# Nanobody substitutions at the surface of a TUDOR domain protein

The target is the hypervirulence associated protein TUDOR domain-containing protein.

Target sequence: MSEPLEVGDRVSWNTPQGRTRGEVVAEKTRDFTHDGQKFTASQEEPAYLVQSEKSGATAAHQRSALRKLPHGGA

Starting nanobody, numbered sequentially along the chain: QLQLVESGGGLVQAGGSLRLSCTASGSAEPMGWFRQGPGKEREFVAVIIMGGGRTYYVDSVKGRFTISRDNAKNTLYLQMNSLKSEDTAVYYCAALDTGYNERHYWGKGTRVTVSS

All structures and binding effects described here are predicted by computation, and none is measured.

## The target's K28–D35 segment and the surface around E23

The first trial introduces E102L and H104Y into the nanobody, and predicted binding is essentially unchanged. Binder E102 originally forms a salt bridge with target K28 and backbone hydrogen bonds with target T33 and D35, while binder H104 hydrogen-bonds to target D35 and T58. Leucine cannot keep the salt bridge, but the variant has no reliable placement to show whether anything compensates. The starting sequence remains the working design.

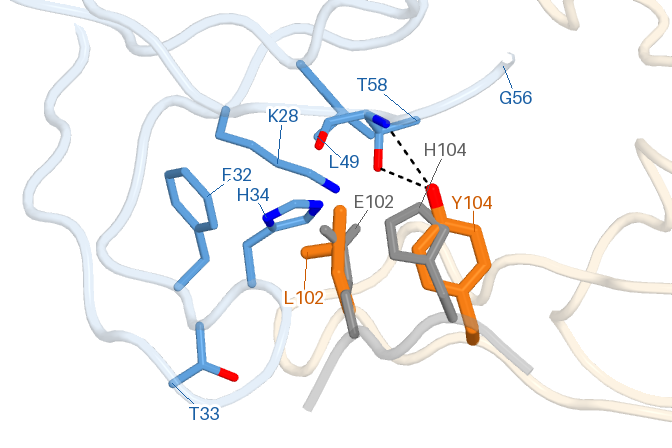
E102L and H104Y near target K28, H34 and T58, with old side chains in gray, new ones in orange and target residues in blue. These views use one predicted model apiece and draw its polar contacts as dashes; some don't hold up in repeat predictions, and the text doesn't count them.

Pairing I49Q with Y56W weakens predicted binding. Binder I49 lies against target E23 and Q51, and binder Y56 hydrogen-bonds to target R10 and E23. Losing the tyrosine hydroxyl or the nonpolar isoleucine could be responsible, although the new geometry is uncertain. Neither substitution is kept.

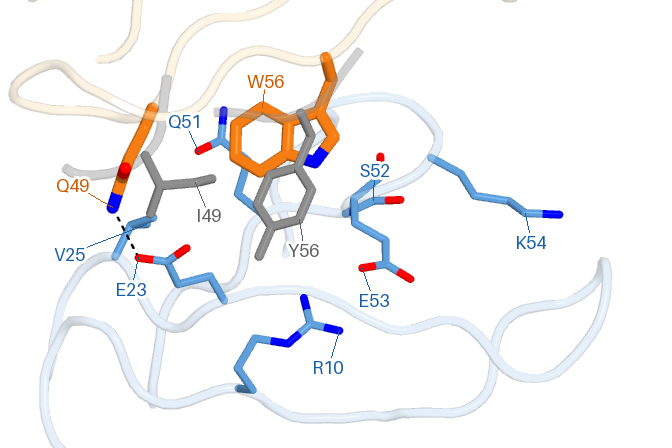
I49Q and Y56W beside target R10, E23, Q51 and E53.

With G51A and E102V, predicted binding is stronger, and this variant becomes the working design. Valine gives up the salt bridge to target K28 but preserves the backbone bonds and packing against target H34, and adds contact with target L49. Binder N101 also gains a hydrogen bond to target T33, while alanine, like glycine before it, only grazes target V7. Nonpolar packing may offset the lost charge pair, but the trial does not separate the two substitutions.

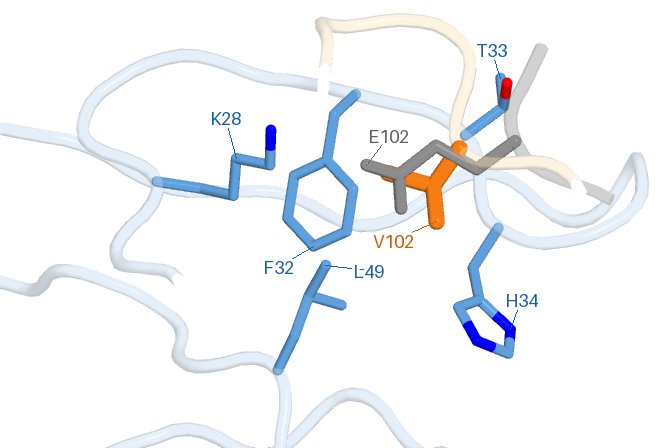
E102V among target K28, F32, T33, H34 and L49.

Next come Y56R and V102T, which give weaker predicted binding and are set aside. Arginine would bring a positive charge near target R10, one of the tyrosine's hydrogen-bond partners. Threonine resembles valine in shape but would offer a hydroxyl to the nonpolar target L49. Both explanations are inferences, since the variant's position is unresolved.

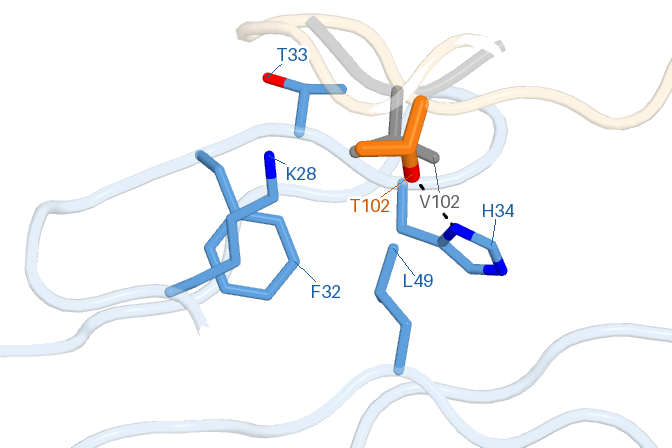
V102T with target T33, H34 and L49.

Predicted binding is far weaker when R54Y accompanies V102I, so the working design stands. Binder R54 forms a salt bridge with target E23 despite lying near the like charge of target R10. Tyrosine cannot replace that bridge, and isoleucine may crowd the valine's site by target H34 and L49. No dependable structure distinguishes these possibilities.

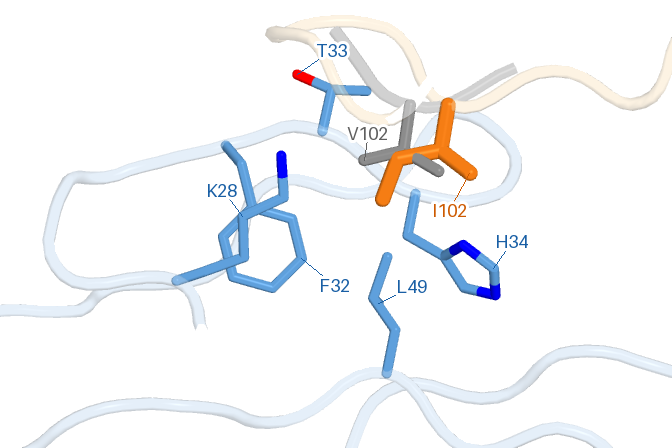
V102I with target F32, H34 and L49.

The combination of R54L and Y100F also makes predicted binding much weaker and is dropped. The variant cannot be placed with confidence. In principle, phenylalanine could retain the packing of binder Y100 against target R30 and F32 and its backbone bond to target T33. Leucine necessarily forfeits the salt bridge to target E23, making it the likelier cause, though not an isolated one.

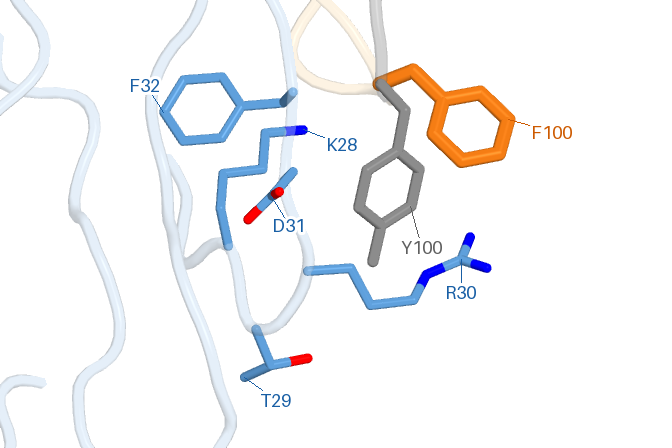
Y100F, laid onto the earlier design's pose, near target R30 and F32.

## The target's V7–R10 stretch, K28 and T33

G52R alone strengthens predicted binding and enters the working design. The glycine has no persistent target contact, whereas arginine reaches target G8 and packs against it. Binder R54 also loses its close charge encounter with target R10. Added contact and reduced repulsion may therefore both contribute.

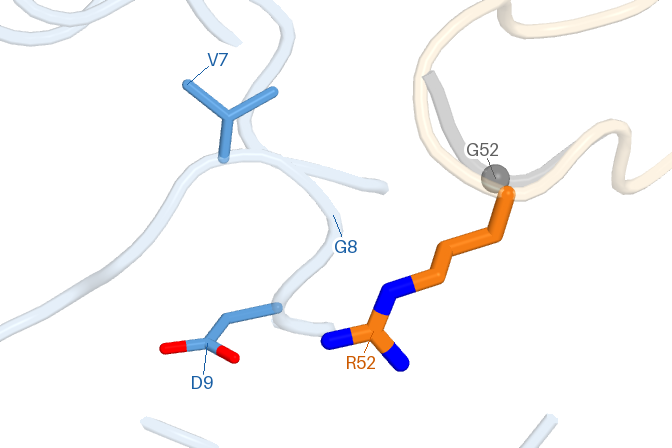
G52R beside target V7, G8 and D9.

Under N101L, predicted binding becomes far weaker. The binder's asparagine hydrogen-bonds to target T33, while the similarly sized leucine merely rests against it. Because nothing else is substituted, this suggests that the polar amide matters and that nonpolar contact is a poor replacement. Asparagine stays.

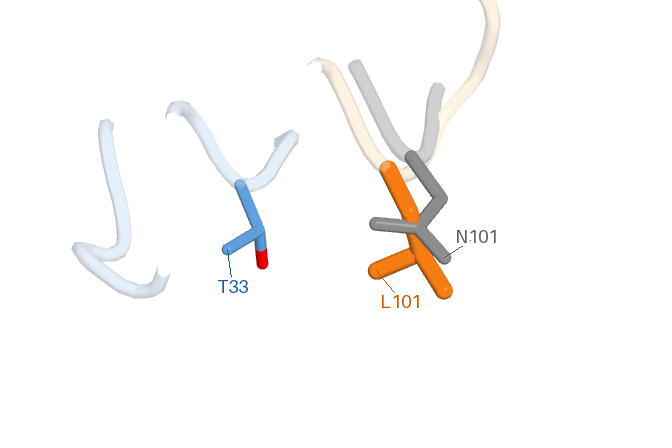
N101L next to target T33.

Y56L together with G99V yields much weaker predicted binding, and both are discarded. Leucine cannot reproduce the tyrosine's hydrogen bonds to target R10 and E23. Binder G99 bonds to target K28 through its backbone, whose conformation a branched valine might restrict. Without a trustworthy model of the complex, either could account for the loss.

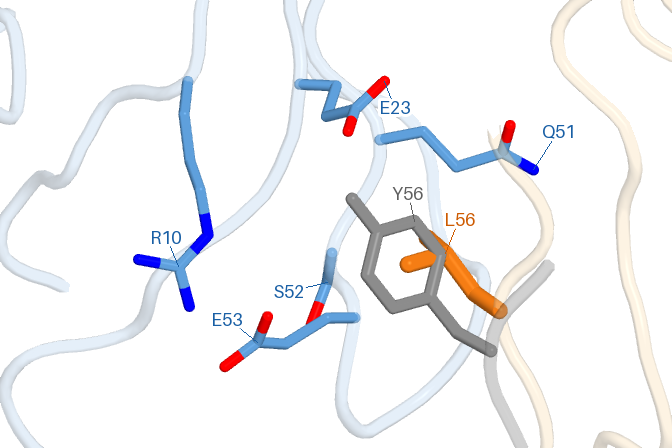
Y56L near target R10, E23 and E53.

The next trial combines R54L with T98D, and predicted binding is again far weaker. Binder R54 now hydrogen-bonds to the backbone of target G8 besides pairing with target E23, and leucine can do neither. Binder T98 makes a backbone bond to target K28 and touches target L49, a nonpolar neighbour that may suit aspartate poorly. The variant's own contacts are uncertain, and it is not adopted.

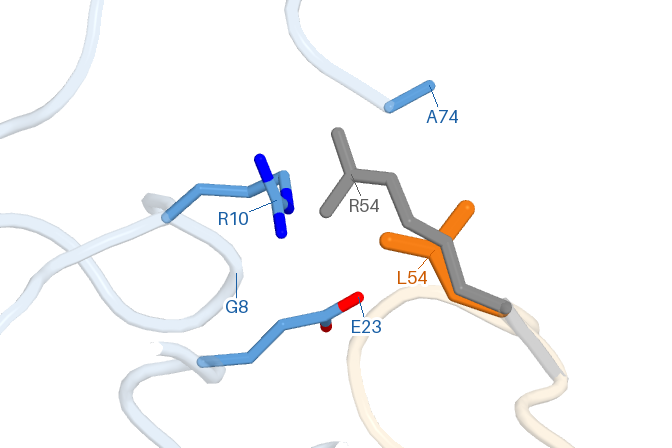
R54L, superimposed on the earlier design's pose, with target G8, R10 and E23.

The reversion A51G leaves predicted binding weaker. In the working design, the alanine now packs against target V7, whereas glycine only brushes target V7 and V25. New contacts from binder V47 to target G56 and from binder M50 to target V25 apparently do not compensate. The methyl group thus seems useful in its own right, and alanine is retained.

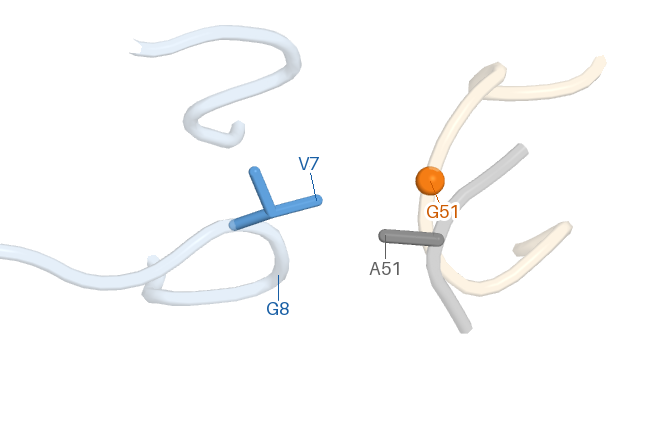
A51G beside target V7 and G8.

Weaker predicted binding also follows G99E, which is not carried forward. Glutamate keeps the backbone hydrogen bond to target K28 but forms no salt bridge with it, despite their opposite charges. Elsewhere, binder V102 gains contact with target F32, while binder Y56 loses its hydrogen bond to target E23. That indirect loss may matter, as the local contacts do not explain the result.

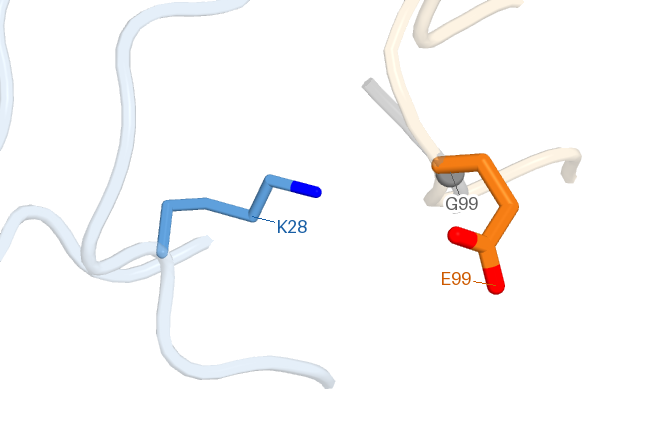
G99E next to target K28.

## The target's strand surface at V25, Q51 and T58

Introducing L96W and G99S produces stronger predicted binding, and both join the working design. Tryptophan keeps the leucine's contact with target T58 and extends to target Q51, while serine preserves the backbone bond to target K28. Meanwhile, binder H104 loses its hydrogen bonds to target D35, and binder R54 its packing against target E23. The broader ring may outweigh these losses, but its effect cannot be separated from the serine's.

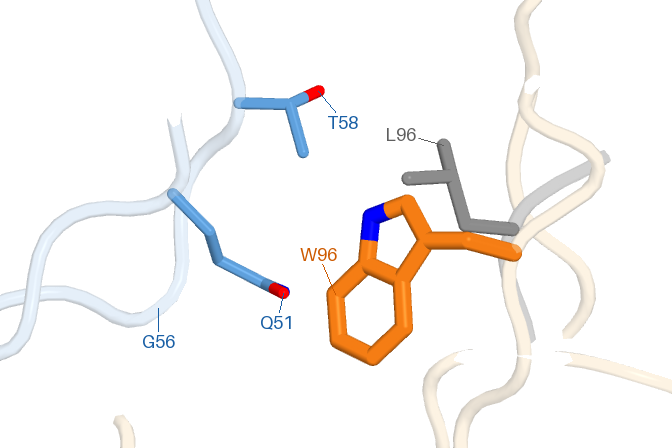
L96W with target Q51, G56 and T58.

For P30N with V102H, predicted binding is much weaker, leaving the working design unchanged. Binder P30 lies against target V25 and Q51, and binder V102 against target H34 and L49. Both replacements are more polar, and histidine may be too bulky for the valine's site, although no reliable placement confirms this.

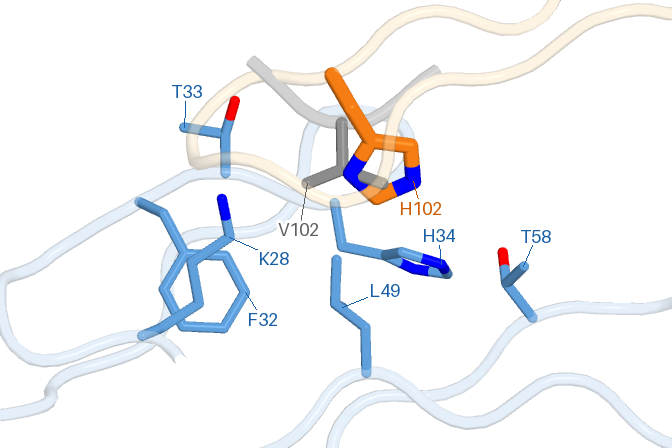
V102H, overlaid on the earlier design's pose, among target F32, H34 and L49.

P30S and the reversion W96L make predicted binding stronger, giving a new working design. Serine exchanges the proline's packing for a hydrogen bond to target Q51, and leucine contacts target V25 and T58. Binder T98, V102 and H104 gain packing against target A26, F32 and T58, respectively. In return, binder I49 leaves target Q51, and binder V102 loses its backbone bond to target D35. The amide of target Q51 may favor a small polar partner, but the gain belongs to the pair.

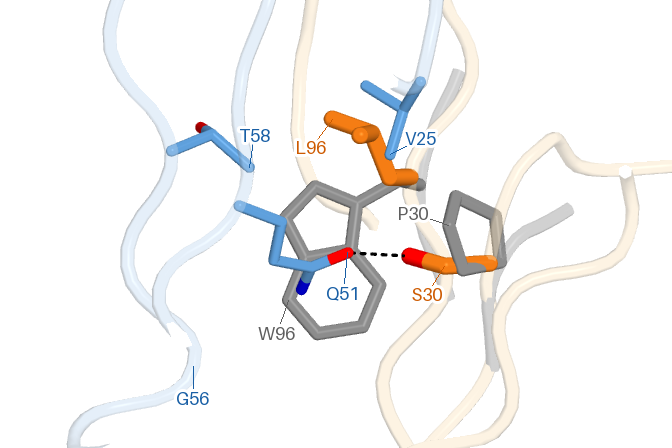
P30S and W96L near target V25, Q51 and T58.

A trial of L96Q with S99E gives far weaker predicted binding, and neither is kept. Glutamine adds a hydrogen bond to target T58 but loses the leucine's packing against target V25. Glutamate makes a backbone bond to target K28, which the serine scarcely reaches. Lost nonpolar contact may outweigh the added bonds, although glutamate at binder position 99 is also unfavorable when tried alone.

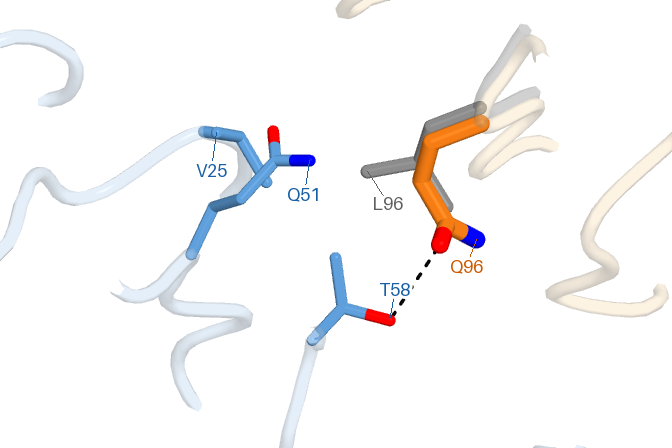
L96Q beside target V25, Q51 and T58.

## The interface as a whole

The best design carries P30S, G51A, G52R, G99S and E102V. Its predicted binding is far stronger than that of the starting nanobody, and its interface is modelled with confidence.

Final sequence: QLQLVESGGGLVQAGGSLRLSCTASGSAESMGWFRQGPGKEREFVAVIIMARGRTYYVDSVKGRFTISRDNAKNTLYLQMNSLKSEDTAVYYCAALDTSYNVRHYWGKGTRVTVSS

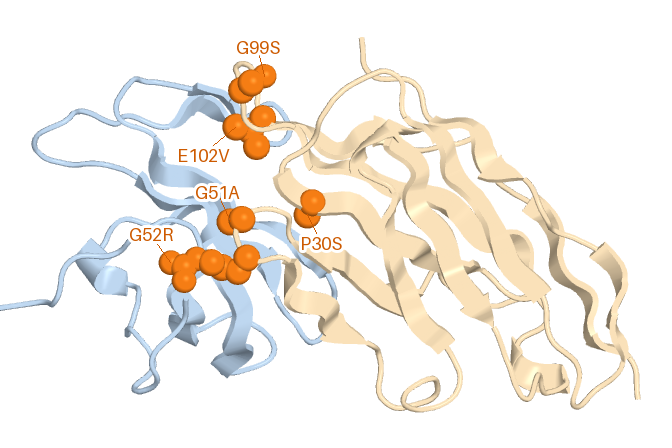
The final complex, with the target in pale blue, the binder in pale orange and side chains that differ from the start as orange spheres.

Around target R10 and E23, the predictions favor binder R54 for its salt bridge and binder Y56 for its hydrogen bonds. Every variant replacing either has weaker predicted binding, though each also carries a second substitution. Single substitutions give more direct support to binder A51 against target V7, binder N101 as a polar partner for target T33, and binder R52, which in the final model packs against target G8 and bonds to the backbone of target V7.

Nonpolar side chains of modest size appear to suit the neighbouring strands, with binder I49 and L96 against target V25 and binder V102 among target F32, H34 and L49. Binder F34 and F44, never varied, supply aromatic packing around target G56. Polar contacts run from binder S30 to target Q51, from binder H104 to target T58, and from the backbone of binder T98 to target K28.

The predictions disfavor glycine at binder positions 51 and 52, leucine at 101 and glutamate at 99, where the small glycine and serine are both accommodated. With less certainty, since the evidence comes from paired substitutions, they also argue against glutamine at 96, aspartate at 98, and exchanging the valine at 102 for a larger or more polar residue.